Designing a nanobody against a helical domain of Uup

A helical surface that mixes greasy and charged side chains poses a chemical problem: a binder has to cover the nonpolar parts without stripping water from charges it cannot pair. Here the target is the ABC transporter Uup C-terminal domain-containing protein of an Anaerolineae bacterium, and the binder is a nanobody of 121 residues. All structures and binding effects below are predicted by computation, and none is measured in a laboratory.

Target sequence: MSDDLTQAQLYQKLVLAYEELDKKIDALMESVGGHTENMSPRDVQLYRQLAGERDELYNQIKEIEAGWLNDEQ

Starting nanobody: QVQLVESGGGLVQAGGSLRLSCTASGYISRPNPRAWYRQAPGKERELVAAITAFGITKYADSVKGRFTISRDNTKNTVSLQMDSLKPEDTAVYYCNAKDPPFIGGESRDFWGQGTQVTVSS

Computed backbone of the complex, before any changes:
């Protein structure tokens, strides 16, 4: 799945992907006036896809960050 | 160069609250872990709280439940809300920013100049 990127390179890649998904989700929410009750079935499908991808990236990012906070030698 | 500026210290009675702020300036385009440390006279500097870009936090046992670290992504600012203050919390508080351990093979710490917190009984 992942290649031999350094953890810093992997972190940067994951954060950029997360921010891109965040922008797409923000755009979707803006298109429905900030209210999920205005979402079409197609909007709901897209939201679920984007949010699921974002959640996966979020978990990977947090695992790396947790390692940094526990950097006691 | 990263420059860190603390504010919000002062004198407060025991049981009171203070909020410290630390704003980073200079070359920071992607925030690294931020932390607050403190040092009382005659003691070693100790970690108080740390926070990562995505909100993972760590607290010294002595401050858990009383202090809250937070960050504001829009202002590149890290804050420490200090509630239920005790005389033992009296110290100079320093904010800290670290390079991630995997960038450039070097780890660098950036420190603010410190802000005094004094808790009177």
């Amino acid at each position: 799945m992942s290649d031999d990127l350094t953890q810093a390179q992997l972190y940067q890649k994951l954060v950029l992907a997360y921010e891109e998904l965040d922008k797409k989700i923000d755009a979707l929410m803006e298109s429905v006036g900030g209210h999920t009750e205005n979402m079409s079935p197609r909007d709901v499908q897209l939201y679920r896809q984007l949010a699921g991808e974002r959640d996966e990236l979020y978990n990977q990012i947090k695992e790396i960050e947790a390692g940094w906070l526990n950097d006691e030698q | 160069q990263v420059q860190l500026v603390e504010s919000g210290g002062g004198l407060v009675q025991a049981g009171g609250s203070l909020r410290l702020s630390c704003t980073a300036s200079g070359y920071i385009s992607r925030p690294n872990p931020r932390a607050w440390y403190r040092q009382a006279p005659g003691k070693e500097r100790e970690l108080v709280a740390a926070i990562t870009a995505f909100g993972i936090t760590k607290y010294a046992d002595s401050v858990k439940g009383r202090f809250t670290i937070s960050r504001d992504n829009t202002k590149n600012t890290v804050s420490l809300q200090m509630d239920s203050l005790k005389p033992e919390d009296t110290a100079v508080y320093y904010c800290n920013a670290k390079d991630p351990p995997f960038i450039g093979g070097e780890s660098r710490d950036f420190w603010g100049q410190g802000t005094q917190v004094t808790v009177s009984s």

Numbering is sequential along each chain and follows no antibody scheme. Each trial makes replacements in the running best, initially the starting nanobody, and is compared with it.

In the starting model, the binder's CDR2 loop supplies most of the contacts. Its T52 and the backbones of A53 and F54 hydrogen-bond to the target's E65, with the F54 ring and I56 resting on nearby helical surface. From CDR3, F102 reaches the target's A8 and W68.

Should T52D and E106V go into the affinity-maturation round? No; they are predicted to undermine binding severely. The binder's T52 hydrogen-bonds to the target's E65 and lies against L69, while E106 in CDR3 has no steady partner. The variant finds no reliable pose. Aspartate would put a negative charge beside the target's glutamate, a plausible cause, though neither replacement is tested alone.

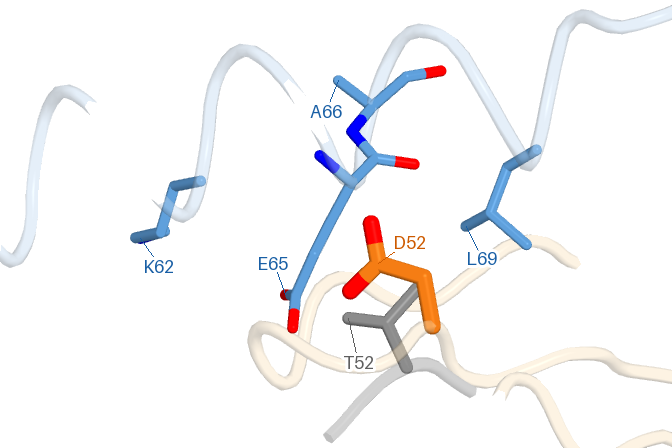
T52D, laid onto the earlier pose near target K62, E65, A66 and L69, with the old side chain gray, the new one orange and target residues blue. In every panel, a dashed line is a polar contact in that particular model; the discussion ignores those that don't recur across predictions.

Suppose P33I were present. Would this nanobody become a poorer binder? No, a better one, by prediction. Proline at this CDR1 position makes no steady contact, whereas isoleucine settles against the target's W68 and L69, probably covering nonpolar surface. Elsewhere, binder P31 gains contact with target Y11 and binder K98 forms a salt bridge with target E72, although the A53 backbone loses its hydrogen bond. P33I joins the running best.

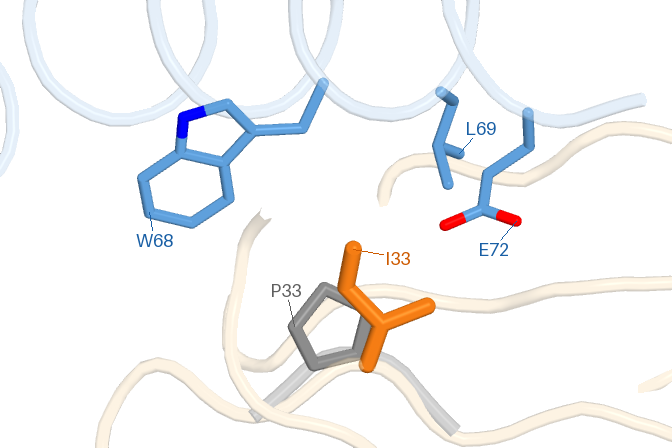
P33I with target W68, L69 and E72.

What do R30N, T57L and P100M mean for target engagement? Probably no change. In CDR1, asparagine gives up R30's contact with target V15 and its salt bridge to E19. Position 57 only grazes target L69 either way, and methionine rests on target W68 as proline did. Binder N32 gains W68, while P31 loses Y11 and I33 loses W68. Gains and losses may cancel, and the running best stays.

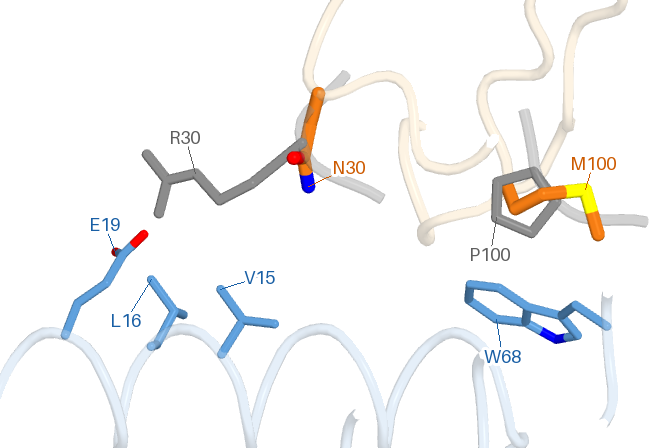
P100M and R30N with target V15, L16, E19 and W68.

Should F54M, I56T and I103F be carried forward? No; they seem to weaken predicted binding greatly, leaving no dependable pose. The binder's F54 nestles among target V15, Y18, Y58, I61 and E65, and I56 covers K62, A66 and L69; I103 only brushes A8. Flexible methionine and polar threonine may cover those surfaces less well, but their effects cannot be separated.

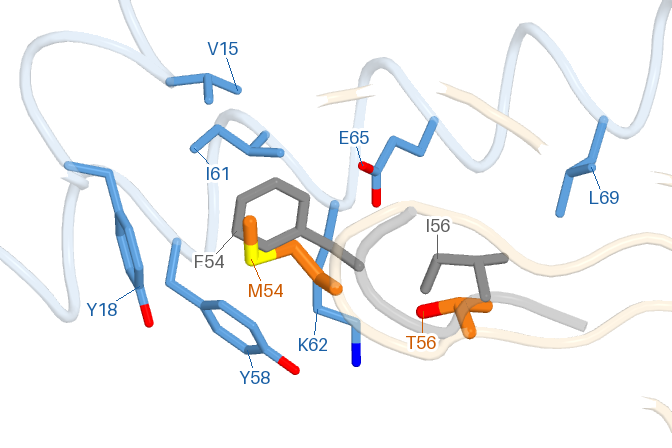
F54M and I56T with target V15, Y18, Y58, I61, K62, E65 and L69.

With I33L, F54W and P100G, would the nanobody bind more poorly? Yes, far more poorly in the model, which cannot place it with confidence. Binder I33 and P100 both lean on target W68, so this trial disturbs that patch along with the F54 site. Tryptophan may be too large, and glycine may loosen CDR3; any of the replacements could contribute.

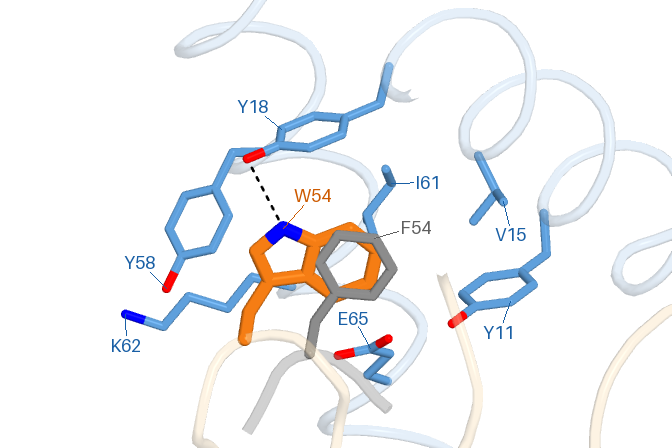
F54W with target Y11, V15, Y18, Y58, I61, K62 and E65.

How does I56R affect target engagement? It is expected to become much weaker. The binder's isoleucine lies across target K62, A66 and L69, and with arginine no convincing complex emerges. This replacement alone is responsible. A long, positive side chain probably suits neither the close nonpolar contact nor the neighboring lysine.

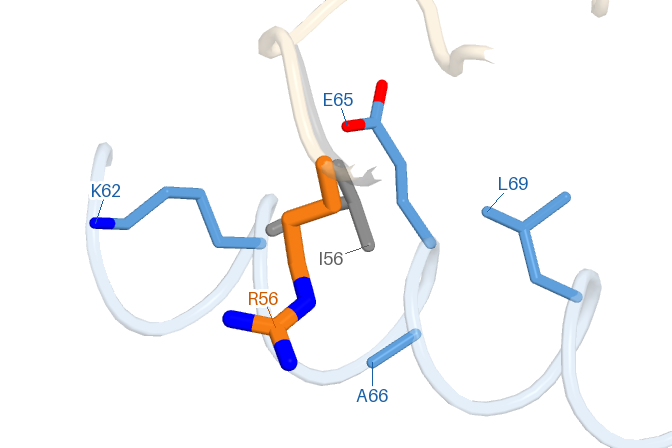
I56R, laid onto the earlier pose near target K62, E65, A66 and L69.

Do F54L, G55F and I103L belong in the next round? No; computed binding falls sharply and the pose becomes uncertain. Leucine keeps binder position 54 nonpolar but lacks a ring to set against the target's tyrosines. G55 hardly meets target E65, yet glycine may permit a CDR2 turn that phenylalanine strains. I103 is marginal at target A8. No single cause is isolated.

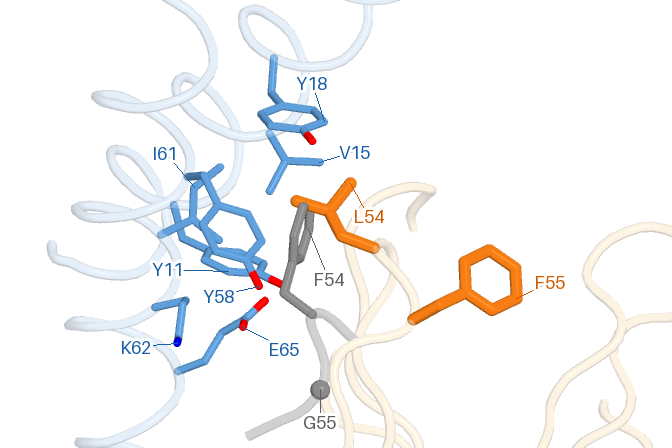
F54L and G55F with target Y11, V15, Y18, Y58, I61, K62 and E65.

Suppose the binder carried P31L and I33E. Would it be poorer? Yes, the prediction is a poorer binder. Leucine trades P31's contacts with target Y11 and W68 for V15. Glutamate abandons I33's hold on target W68 and L69 and sits near the like charge of E72. Lost packing and repulsion are both plausible causes.

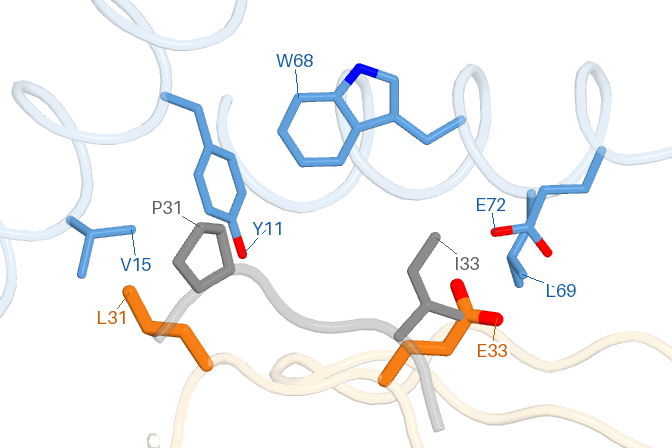
I33E and P31L with target Y11, V15, W68, L69 and E72.

What follows from T52S for target engagement? Probably no change. Serine keeps the hydrogen bond and packing with target E65 but, lacking threonine's methyl group, loses L69. The hydroxyl thus appears to matter more than the methyl. The running best retains threonine.

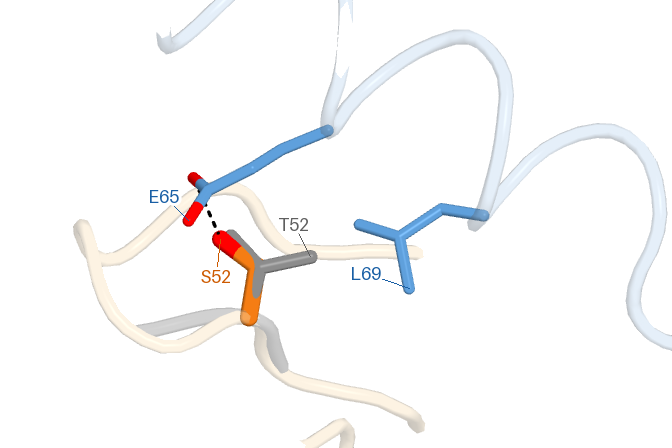
T52S with target E65 and L69.

Should R30Y and F54N go into affinity maturation? No; they are predicted to damage binding badly, with no trustworthy pose. Tyrosine cannot reproduce the salt bridge from binder R30 to target E19, and asparagine puts a small polar group in the largely nonpolar F54 site. Since R30 was lost earlier without overall harm, position 54 is the likelier cause.

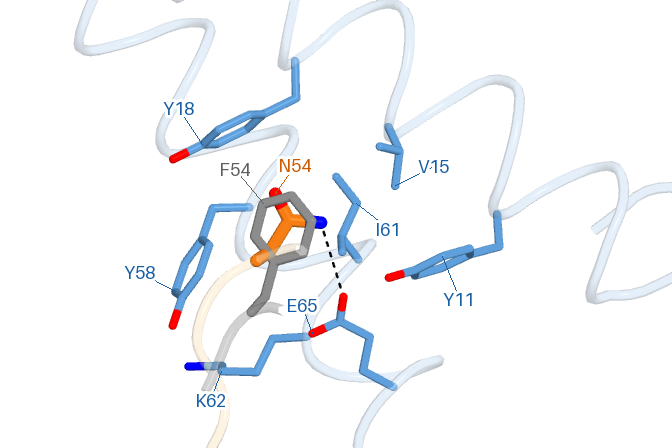
F54N with target Y11, V15, Y18, Y58, I61, K62 and E65.

Would T52I make this a poorer binder? Yes, a far poorer one in the calculation, which yields no settled complex. Isoleucine branches like threonine but is larger and has no hydroxyl for target E65. Given that serine is tolerated, the likely problem is a carboxylate left unpaired, perhaps with crowding as well.

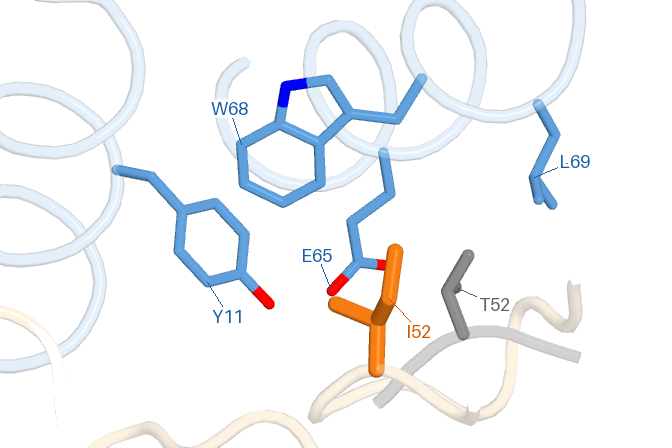
T52I with target Y11, E65, W68 and L69.

What is the consequence of I33F, F54L and F102R? Probably much weaker engagement, and the binder's placement is unresolved. The trial enlarges the side chain on target W68 and L69, removes the ring beside target Y18 and Y58, and brings a charge to a CDR3 position that touches target A8. Each could disrupt nonpolar packing, so blame cannot be assigned.

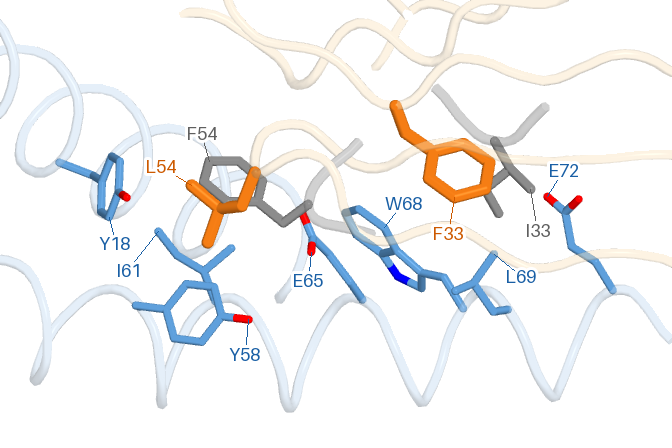
F54L and I33F with target Y18, Y58, I61, E65, W68, L69 and E72.

Should T52I, P100T and F102R be kept? No; modelled binding is far weaker, without a credible pose. Binder P100 and F102 had rested on target W68 and A8, respectively. However, T52I, which removes the hydroxyl facing target E65, produces such a loss by itself, so little can be learned about the CDR3 replacements.

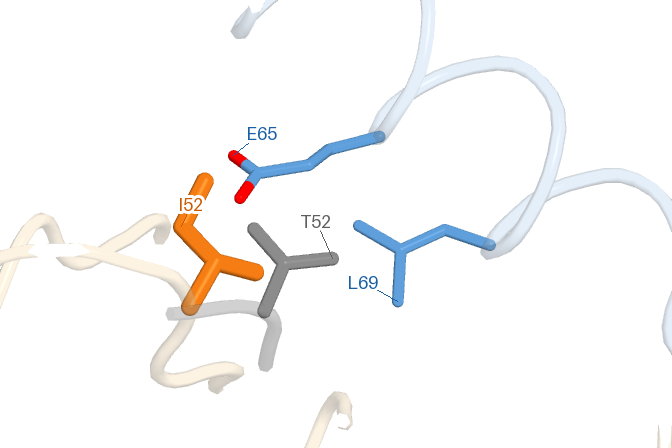
T52I with target E65 and L69.

Suppose A53F were present. Would binding suffer? Yes, it is predicted to be poorer. The binder's alanine just skims target Y11 and E65, and phenylalanine skims only E65. The added ring gains no packing, but the contacts do not otherwise explain the decline.

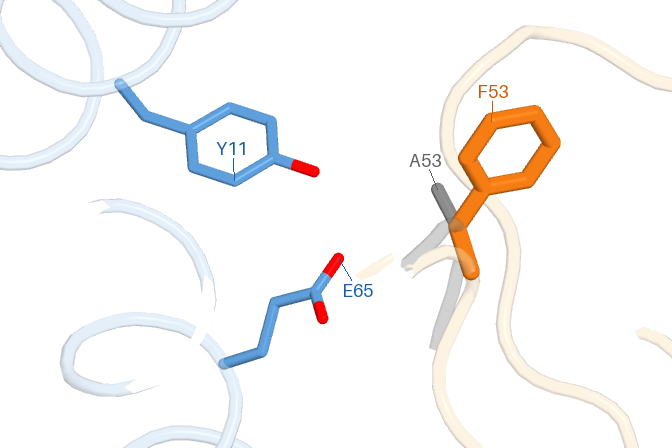
A53F with target Y11 and E65.

How do A53N and I56V alter target engagement? They probably strengthen it. Asparagine remains at the fringe of target Y11 and E65. Valine keeps the contacts with target K62, A66 and L69 and adds E65, perhaps because a shorter side chain lets CDR2 sit closer. Neither replacement can be credited separately, and both enter the running best.

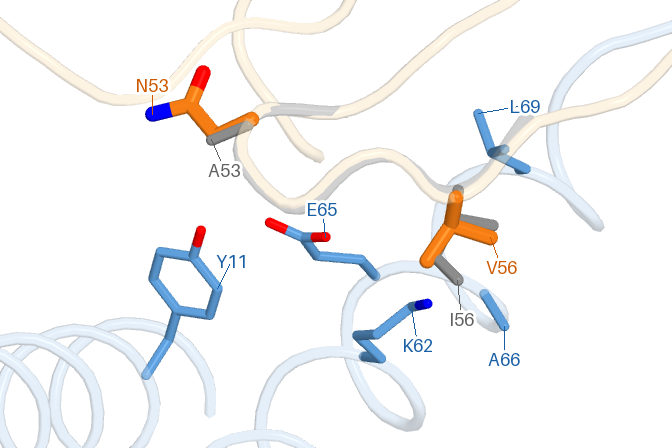
I56V and A53N with target Y11, K62, E65, A66 and L69.

Should T52S and F102Y go into the next round? No; they seem to undermine predicted binding. Serine again holds target E65 and loses L69. The binder's F102, by now resting on target Q7, gives way to a tyrosine on W68. T52S was neutral in an earlier background, which points tentatively to F102Y or the combination.

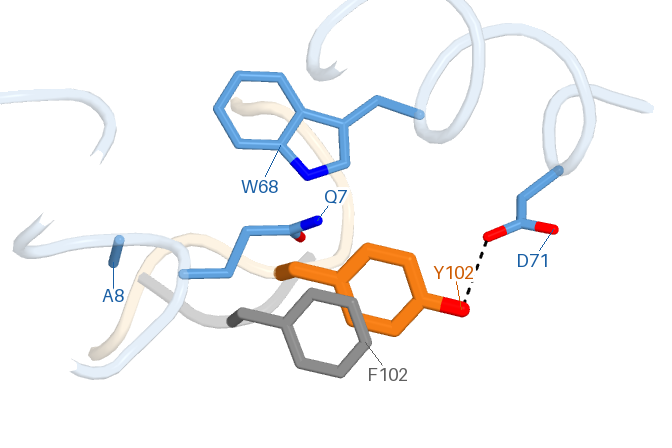
F102Y with target Q7, A8, W68 and D71.

With V56W, would the nanobody be a poorer binder? Yes, much poorer by prediction, and no clear pose remains. Valine fits against target K62, E65, A66 and L69, where tryptophan probably lacks room. Together with the arginine result, this suggests that binder position 56 needs a compact side chain.

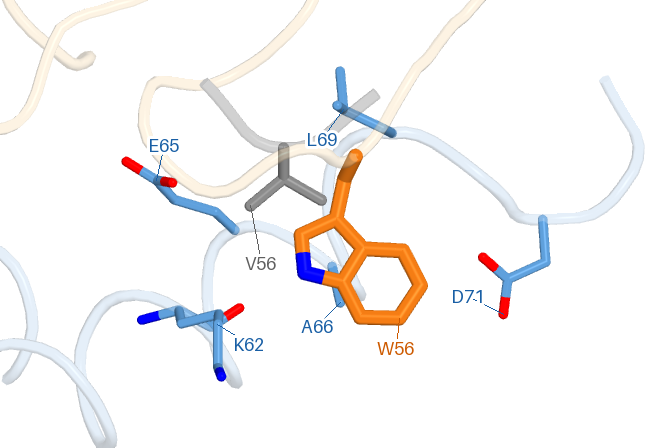
V56W with target K62, E65, A66, L69 and D71.

What do P31I, P101N and F102A do to target engagement? They probably make it stronger. Binder position 31 loses target Y11, position 102 loses Q7, and position 101 moves from W68 to A8. Meanwhile, binder N32 gains target Y11 and W68, and K98 packs against E72. Removing two prolines and a bulky ring may let the loops resettle, though no individual effect is isolated. All three are carried forward.

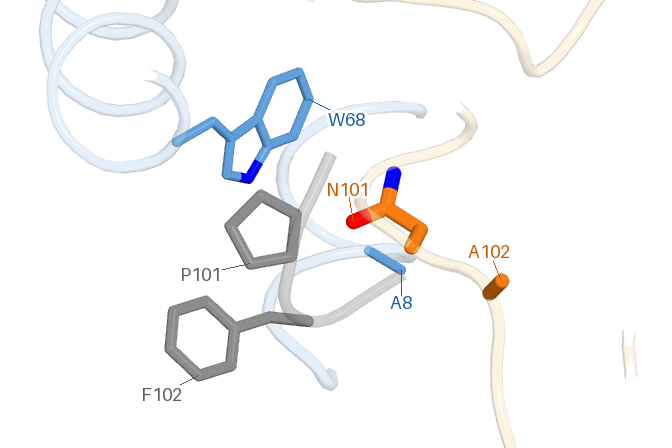
F102A and P101N with target A8 and W68, the old binder laid onto the new pose.

The overall best design combines P31I, P33I, A53N, I56V, P101N and F102A. Its predicted binding is far better than that of the start, and its interface is modelled with confidence.

Final nanobody: QVQLVESGGGLVQAGGSLRLSCTASGYISRINIRAWYRQAPGKERELVAAITNFGVTKYADSVKGRFTISRDNTKNTVSLQMDSLKPEDTAVYYCNAKDPNAIGGESRDFWGQGTQVTVSS

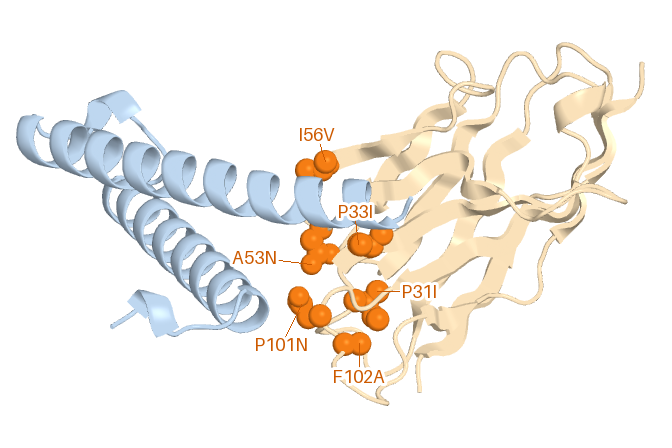
The final complex, with the target pale blue, the binder pale orange and side chains that differ from the start as orange spheres.

What does this target want from a binder? The predictions favor a small hydroxyl side chain, threonine or serine, at binder position 52 to hydrogen-bond with target E65. They favor keeping F54 among target V15, Y18, Y58 and I61; every variant lacking it fares far worse, though always with other replacements present. Position 56 suits compact, nonpolar valine or isoleucine, and position 33 suits isoleucine against target W68 and L69.

Around this core, the final model has binder N32 hydrogen-bonding to target Y11, P100 on W68, N101 on A8, and K58 hydrogen-bonding to the backbone of L69. Binder K98 and R108 supply positive partners for target E72.

The predictions argue against isoleucine at binder position 52, phenylalanine at 53, and arginine or tryptophan at 56. Less certainly, they also discourage acidic side chains at 52 and 33, which face the target's E65 and E72.